# A minibinder against ribosomal protein uS5

The target was uS5, a protein of the small ribosomal subunit, from Chlamydia abortus. Its site combined exposed strand residues with neighboring helices, offering hydrophobic side chains, backbone groups and charges of both signs. None of these binders was made or assayed, so every structure and outcome is a prediction.

Target sequence: MTLSKNSHKEDQLEEKVLVVNRCSKVVKGGRKFSFSALILVGDGKGRLGYGFAKANELTDAIRKGGEAARKNLITIESLEGDSIPHEVLVDQDGAQLLLKPAKPGTGIVAGSRIRLILEMAGVKNIVAKSLGSNNPMNQVKAAFKALLSLSSRKDVLTRRKVTHD

Starting binder, 84 residues: DDDDDDDDEKEKRRLFKLLVQILLILIENSPYSSEEKESFLRKVRRAENDMEAFEKILIEVAKANPENAEIFAQILKILRKIMQ

Modelled complex:
């Protein structure tokens, strides 16, 4: 997967499509369609972003969405090896997401949209439960909010020194 | 590999992977029963490295989801172009 010529910037960013929709627009001469796409990019190692775009052709919407996602990358530095350091629950406009650490061998237990995000973040063992709204944009925002809420293992141990779990 | 047409082949493989992802999403968002969704998802997974098999599944899914006909037409157009 590595670039052979190098020199391009984000050398290992992958793109995934999270949502596509058809949009109708009325123009002179009838009805014309455009398309929208919500795109996830990430390196599988904790850098990821998402972007939304519209275009007259589906592949252009996807390409533009990917470009937007690349301009809004975040970095998740608090992952612990193949999982997350602690449980988090977030709410984003009615979309609730619960992430739980999991043991090696568990894999990613999640709905397909959330699974894609967790894979891009570099998480390999996790349980995710999507609650509340099924709105795709809010679910994606909730996932990003949850990942950004994670504390490093050291921060977690400092705050929870008395109990262990 | 000695061929300098590698950029075209990489782009075709990239586009095909995108088309597979799009079809999976369209199945997920469709008004199919849970049983129908599982059947279609399994078929798409079996075809993810086979453009001819994917075309057949795409047409089958499109017939079952006329509300997204324009998206399916776009996917089919792109697929047939990269299969040339």
């Amino acid at each position: 997967m590595t670039l052979s010529k190098n020199s391009h910037k984000e050398d290992q960013l992958e793109e995934k499509v999270l949502v596509v929709n058809r949009c109708s627009k009325v123009v002179k001469g009838g009805r014309k369609f455009s398309f929208s796409a919500l795109i996830l990019v990430g390196d599988g190692k904790g850098r990821l972003g998402y972007g939304f775009a519209k275009a007259n052709e589906l592949t252009d919407a996807i390409r533009k969405g990917g470009e937007a996602a690349r301009k809004n990358l975040i970095t998740i530095e608090s992952l612990e090896g193949d999982s997350i350091p602690h449980e988090v629950l977030v709410d984003q406009d009615g979309a609730q997401l619960l992430l739980k650490p999991a043991k090696p061998g568990t894999g990613i237990v999640a709905g397909s949209r959330i699974r894609l995000i967790l894979e891009m973040a570099g998480v390999k063992n996790i349980v995710a439960k999507s609650l509340g709204s099924n709105n795709p944009m809010n679910q994606v925002k909730a996932a990003f909010k949850a990942l950004l809420s994670l504390s490093s293992r050291k921060d977690v141990l400092t705050r929870r020194k008395v109990t262990h779990d | 590999d000695d061929d300098d047409d590698d950029d075209d082949e990489k782009e075709k493989r990239r586009l095909f992977k995108l088309l597979v992802q799009i079809l999976l999403i369209l199945i997920e968002n469709s008004p199919y029963s849970s049983e129908e969704k599982e059947s279609f998802l399994r078929k798409v997974r079996r075809a993810e490295n086979d453009m001819e098999a994917f075309e057949k599944i795409l047409i089958e899914v499109a017939k079952a989801n006329p509300e997204n006909a324009e998206i399916f037409a776009q996917i089919l157009k792109i697929l047939r172009k990269i299969m040339q």

Binder helix 1 lay along target K16, V17, L18 and V20. Binder helix 4 covered target N21, R22 and F35 and reached L58 and T59 on a target helix. Each trial edited the template, meaning the best binder so far, and was compared with it.

## Helix 1 and the following loop

Trial 1 made L15A+Q21L+E28F. Binder Q21 had rested against target K16 and hydrogen-bonded to the V17 backbone, while binder E28 grazed target S112 and binder L15 had no stable contact. The combination was expected to hurt badly. No reliable binding pose emerged. Leucine cannot make glutamine's side-chain hydrogen bond, a plausible cause, though the other edits may have contributed.

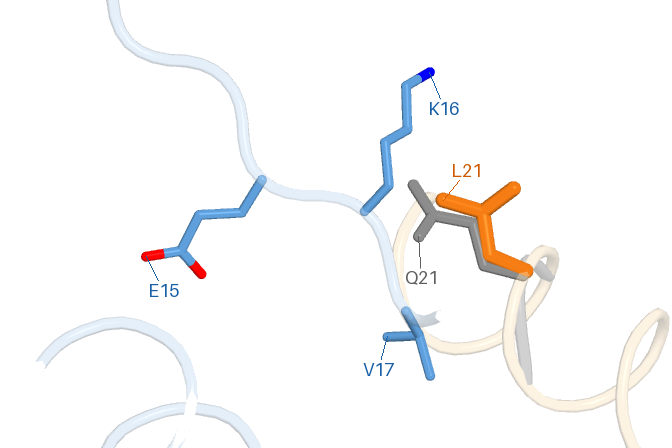
Q21L laid onto the earlier pose near target E15, K16 and V17, with the old side chain gray, the new one orange and target residues blue. The close-ups each come from a single predicted structure, whose polar contacts are dashed; the text follows the consensus of the predictions, so the two can differ.

Trial 2, P31K+Y32L, changed binder loop residues that had no lasting contact with the target. The variant was expected to be a stronger binder and became the template. Neither new residue engaged the target, so contacts did not explain the gain; an effect on the binder's own fold was possible.

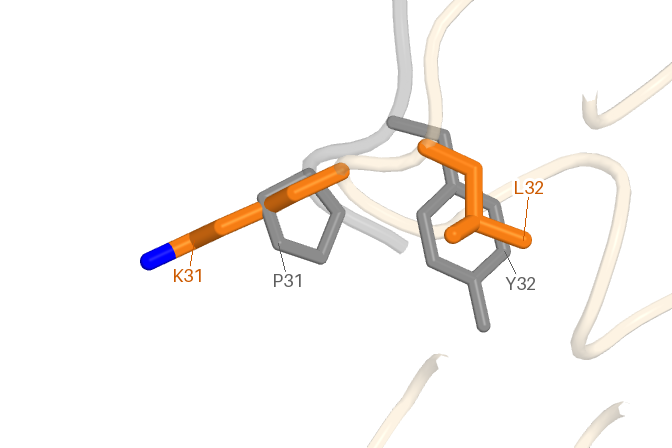
P31K+Y32L, with no target residue close enough to be drawn.

## The strand face and its margins

Trial 3 combined R14K+E70L+I71E. Binder R14 had formed a salt bridge with target E15. Binder E70 had paired with target R22 and lain against F33 and F35, and binder I71 had nestled among target V20, N21, R22 and F35. A much weaker binder was expected, and it could not be placed with confidence. Removing the acid that paired with the arginine while pushing a charge into a largely hydrophobic patch probably suited neither position.

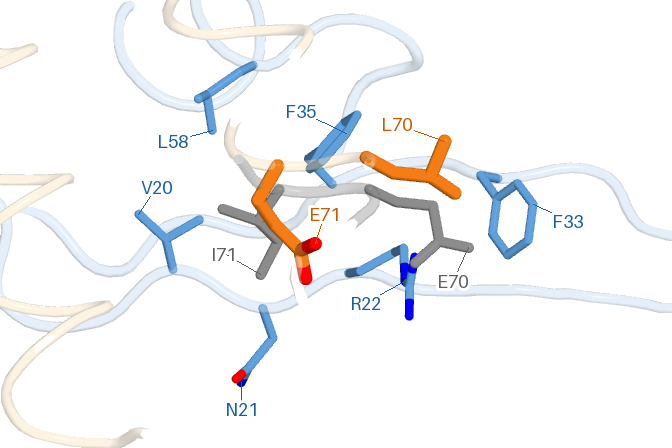
I71E and E70L beside target V20, N21, R22, F33, F35 and L58.

In trial 4, I25E+K77R, binder I25 had been packed against target V17 and L18, and binder K77 had bridged to target E57. Predicted binding was essentially unchanged, and the template stayed. The new E25 formed a salt bridge with target R113, while binder R77 only brushed target E57. The new ion pair may have offset the lost contacts.

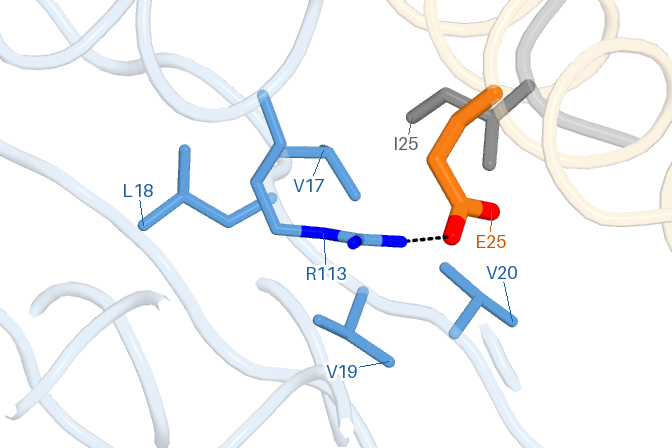
I25E among target V17, L18, V19, V20 and R113.

Trial 5 tried E28R+I78N, where binder E28 had skimmed target S112 and binder I78 had leaned on target L58 and T59. These edits were expected neither to help nor to hurt, and were not kept. Binder R28 found no steady partner. Binder N78 stayed against target T59 and hydrogen-bonded to it, perhaps compensating for the packing lost at binder L18 and I22.

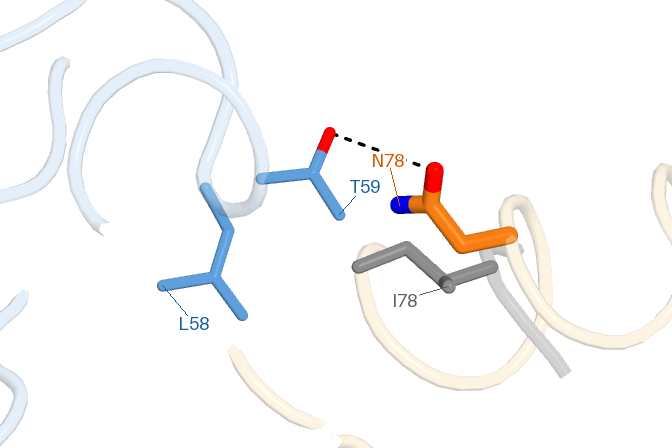
I78N next to target L58 and T59.

Trial 6 introduced R14L+L18Q. Binder R14 had paired with target E15, and binder L18 had covered target E15 and V17. The pair was expected to hurt. Binder L14 made no stable contact, and binder Q18 traded its packing for a hydrogen bond to target E15. Binder I25 also left target V17, and binder K77 lost target E57. The hydrogen bond was apparently poor payment for these losses.

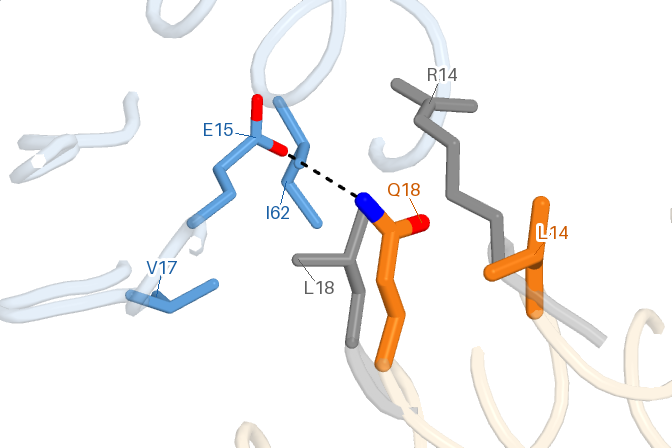
L18Q and R14L with target E15, V17 and I62.

Trial 7, I25Y+Q74Y, replaced binder I25, which lay on target V17 and L18, and binder Q74, which fitted against target F35 and L58 and hydrogen-bonded to the L58 backbone. This was expected to be a far weaker binder. No dependable pose was found. Either ring could have crowded the interface, and tyrosine was unlikely to reproduce the glutamine's hydrogen bond.

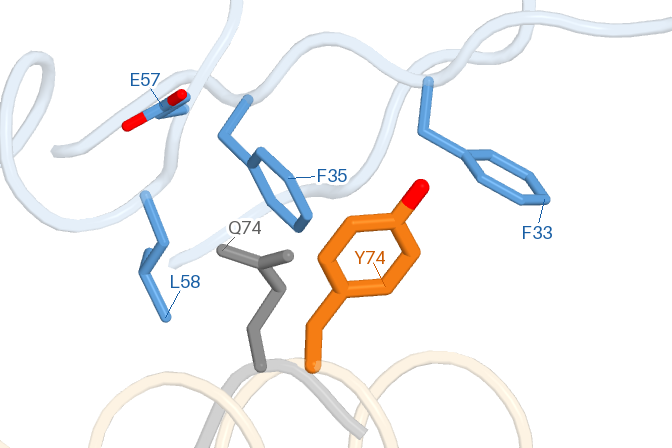
Q74Y near target F33, F35, E57 and L58.

Trial 8 made L26M+E70Y+I78V. In the template, binder L26 had no persistent contact, binder E70 engaged target R22, F33 and F35, and binder I78 met target L58 and T59. Weaker binding was expected. Binder M26 grazed target V20, Y70 lay on target R22 without a salt bridge, and V78 retained only target T59. Binder Q21 gained packing on target V17, but binder L18 and I22 each lost some. The missing ion pair and thinner packing were likely costs.

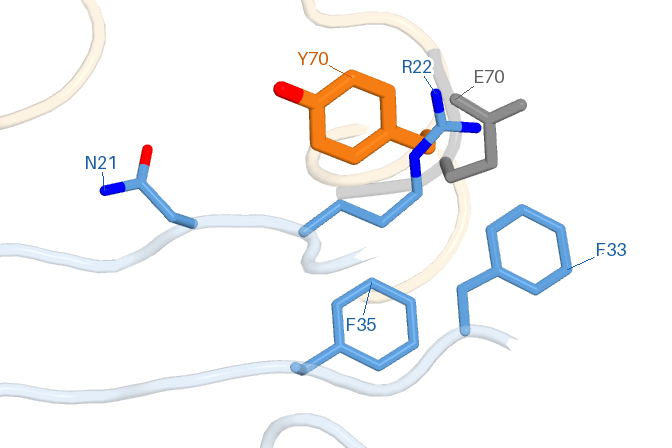
E70Y beside target N21, R22, F33 and F35.

Trial 9 applied L26P+E28Q to binder L26, still without a steady partner, and binder E28, at the edge of target S112. The edits were expected to hurt severely, and the model gave no trustworthy pose. Proline lacks the backbone NH that a helix needs, so it may have distorted helix 1.

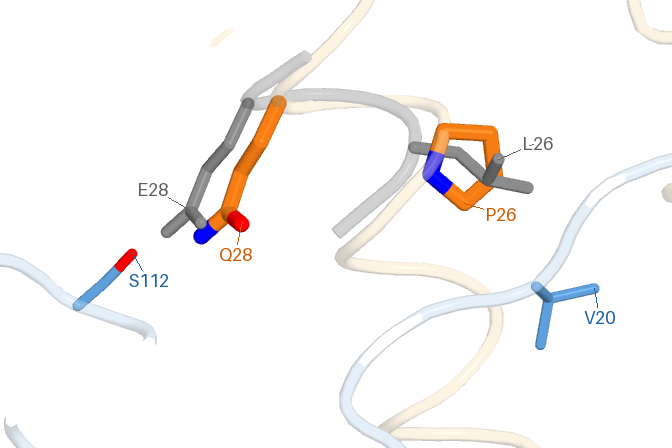
E28Q and L26P near target V20 and S112.

Trial 10 combined Q21K+E70M+K77M. Binder Q21 had bonded to the backbone of target V17, while binder E70 and K77 had formed salt bridges with target R22 and E57, respectively. The result was expected to be a much weaker binder. Binder K21 and M77 made no lasting contacts, and M70 merely rested on target R22 and F33. Binder L18 lost target E15, and binder I22 shifted from target V17 and V20 to L58. Losing these polar anchors together probably loosened both helices.

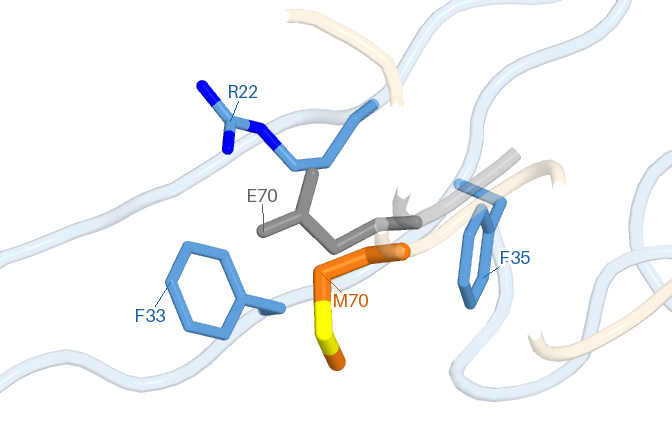
E70M with target R22, F33 and F35.

## The hydrophobic center and its surroundings

Trial 11 was I22M+I71T. Binder I22 had sat on target V17 and V20, and binder I71 on target V20, N21, R22 and F35. A large loss of binding was expected, with no convincing pose. Methionine is more flexible than isoleucine and threonine is smaller and more polar, so either could have spoiled a close hydrophobic fit.

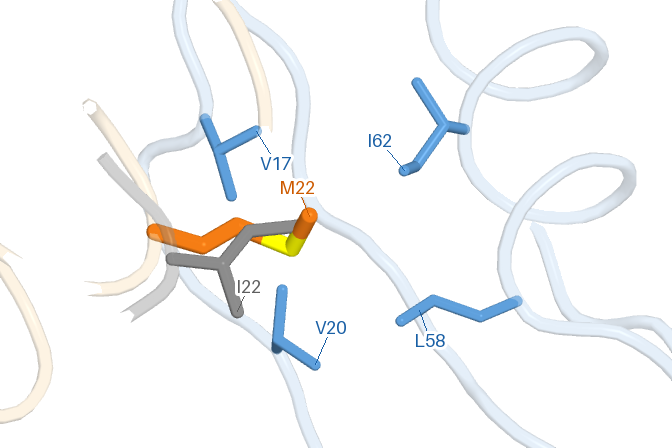
I22M among target V17, V20, L58 and I62.

Trial 12 made K10R+I25L+N65D. Of the old binder residues, only I25 had steadily touched the target, at V17 and L18. The set was expected to help greatly, and all its edits entered the template. Binder L25 kept the same partners, while R10 and D65 had none. Binder Q21 added packing on target V17, whereas binder L18 lost target E15 and binder I22 lost target V20. Leucine favors helices more than isoleucine does and may have fitted better, but no edit was isolated, and the contacts did not explain so large a gain.

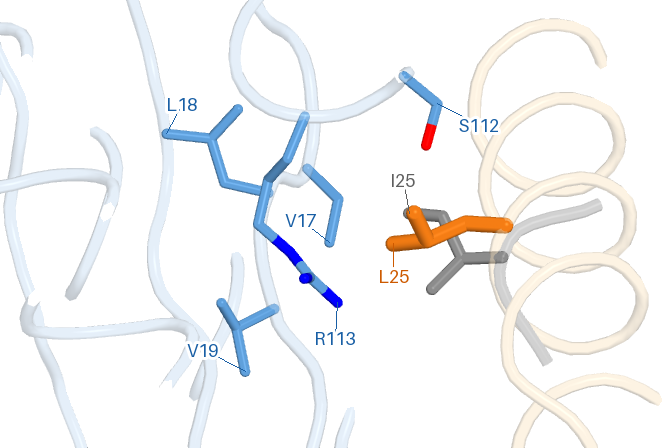
I25L beside target V17, L18, V19, S112 and R113.

## Helix contacts around target L58 and V17

Trial 13, Q74F+K77Q, altered binder Q74, which was wedged against target F35 and L58 and bonded to the L58 backbone, and binder K77, the partner of target E57. It was expected to give a far weaker binder. As with tyrosine at binder position 74, no reliable pose remained. A ring without the amide probably fitted poorly, although the salt bridge was removed too.

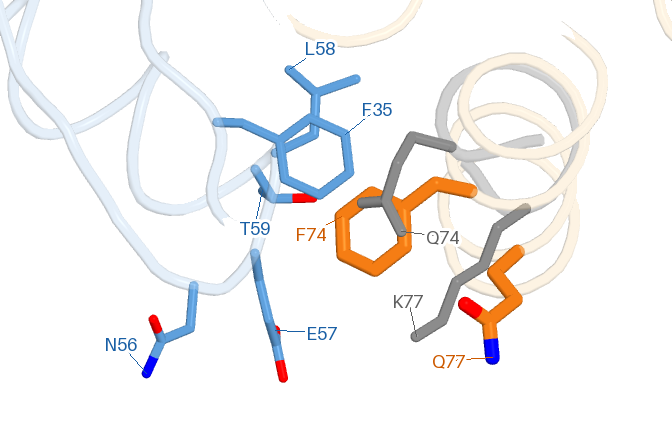
Q74F and K77Q near target F35, N56, E57, L58 and T59.

Trial 14 introduced L18W+E70W+I78Q. Binder L18 now lay on target K16 and V17, binder E70 on target R22, F33 and F35, and binder I78 on target T59. These edits were expected to hurt considerably. Binder W18 hydrogen-bonded to target E15 and reached I62 and R63, W70 covered target N21, R22 and F35, and Q78 hydrogen-bonded to target E57 and T59. Binder E11, Q21 and I22 also found new contacts. However, the salt bridge to target R22 disappeared, as did contacts from binder Q21, E28 and I71 to target V17, S112 and N21, respectively. The large rings may have forced a less favorable seating.

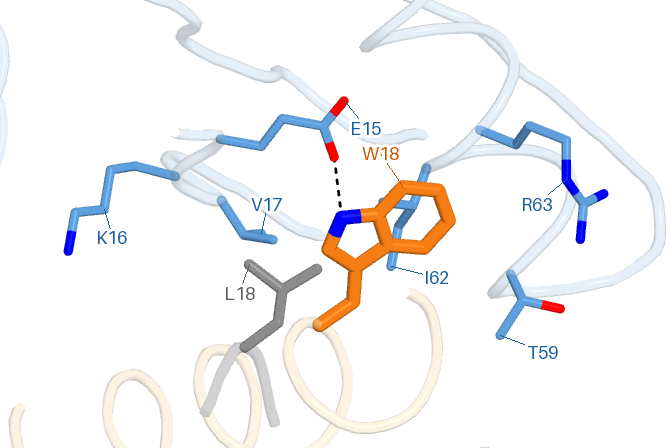
L18W with target E15, K16, V17, T59, I62 and R63.

Trial 15 tried L18F+E28D. Binder L18 had touched target K16 and V17, and in this template binder E28 hydrogen-bonded to target S112. The variant was expected to be a much weaker binder. Binder F18 met target E15, V17 and I62, D28 kept the hydrogen bond, and binder I22 regained target V20. These contacts did not account for the drop; the ring's bulk or aspartate's poor helix propensity might have mattered.

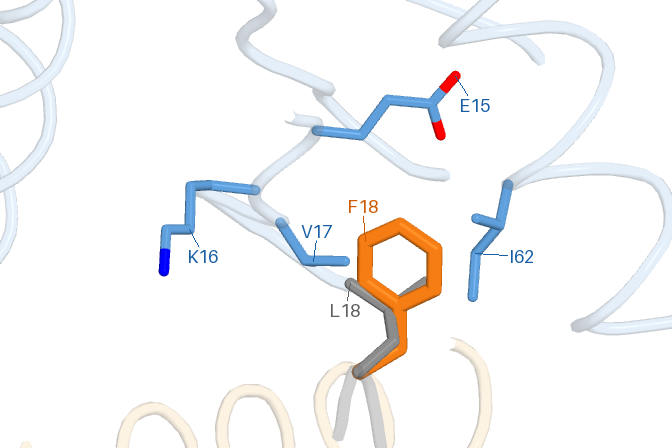
L18F among target E15, K16, V17 and I62.

Trial 16 combined N29E+E70L+Q74M. Binder N29 had just reached target R113, binder E70 had paired with target R22, and binder Q74 had bonded to the target L58 backbone. The changes were expected to hurt greatly. Binder E29 gained a salt bridge to target R113, and binder I78 picked up target L58. Binder L70 and M74 offered only packing, on target R22 and F33 and on target F35, respectively. Binder K77 lost target E57, and binder Q21 lost its packing on target V17. The peripheral ion pair apparently could not replace the polar anchors of helix 4.

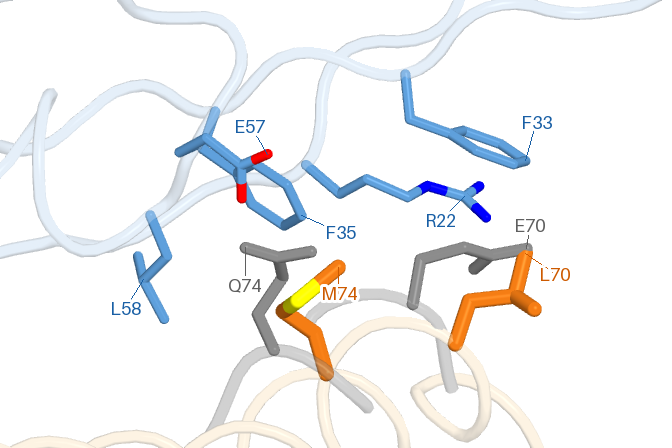
Q74M and E70L beside target R22, F33, F35, E57 and L58.

Trial 17 made E70K+I71R+I78E. Binder E70 and I71 had together covered target R22 and F35, and binder I78 had rested on target T59. Far weaker binding was expected, and no confident placement emerged. Positive charges beside target R22 were probably repelled, and arginine would have suited the hydrophobic patch poorly.

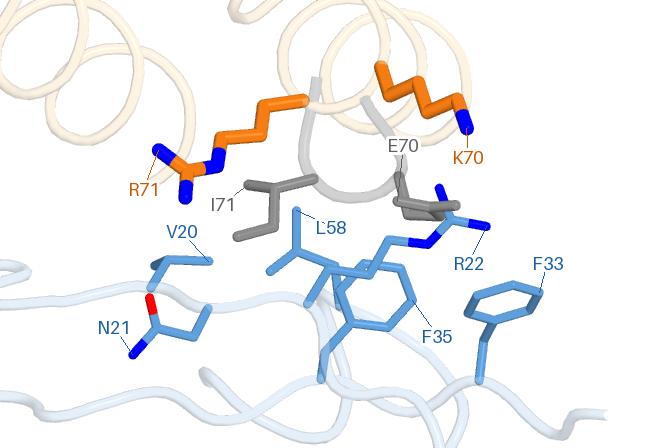
I71R and E70K near target V20, N21, R22, F33, F35 and L58.

Trial 18 applied L18M+I22R+I78L. Binder L18 had contacted target K16 and V17, binder I22 target V17, and binder I78 target T59. This set was expected to hurt badly, leaving no credible pose. A long, charged arginine facing the target's valines was the likeliest problem, though it was not tested alone.

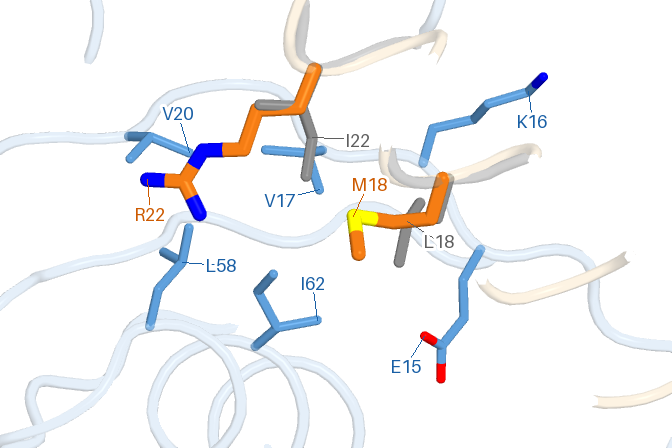
L18M and I22R laid onto the earlier pose, with target E15, K16, V17, V20, L58 and I62.

## What the target favored

The best design came from trial 12 and carried K10R+I25L+P31K+Y32L+N65D relative to the start. It had a confidently modelled interface and was expected to be a far stronger binder than the starting design.

Final binder: DDDDDDDDEREKRRLFKLLVQILLLLIENSKLSSEEKESFLRKVRRAENDMEAFEKILIEVAKADPENAEIFAQILKILRKIMQ

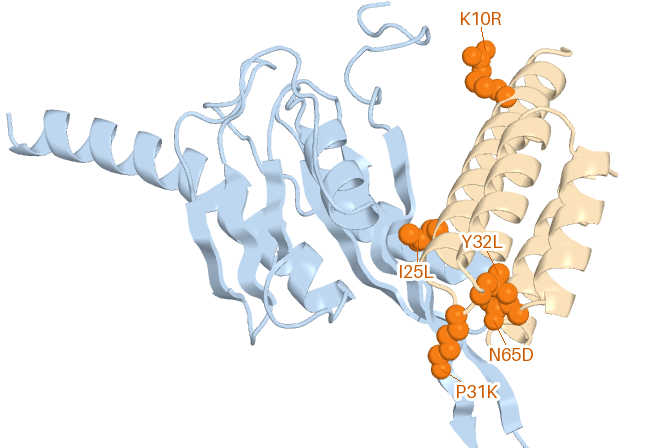
The final complex, with the target pale blue, the binder pale orange and side chains that differ from the start as orange spheres.

Because edits always came in groups, the preferences at single positions remained inferences. On helix 1, the predictions favored aliphatic binder residues L18, I22 and L25 over target V17 and its neighbors, with binder Q21 hydrogen-bonding to the V17 backbone. On helix 4, they favored an acid at binder position 70 for target R22, isoleucine at 71 against target V20 and F35, and glutamine at 74 for the target L58 backbone. Every variant that replaced binder L18, Q21, I22, E70, I71 or Q74 was expected to bind more weakly.

At the margins, the best design paired binder R14 with target E15, binder E28 with target S112 and binder K77 with target E57, and set binder I78 on target T59. There was some latitude here, since variants carrying I25E+K77R or E28R+I78N were predicted to hold level.

The predictions argued against aromatic rings at binder positions 18, 70 and 74, charges at 22 and 71, and proline within helix 1. They favored keeping the central hydrogen bonds and salt bridge over adding contacts elsewhere, while exploring subtle aliphatic changes and positions away from the interface.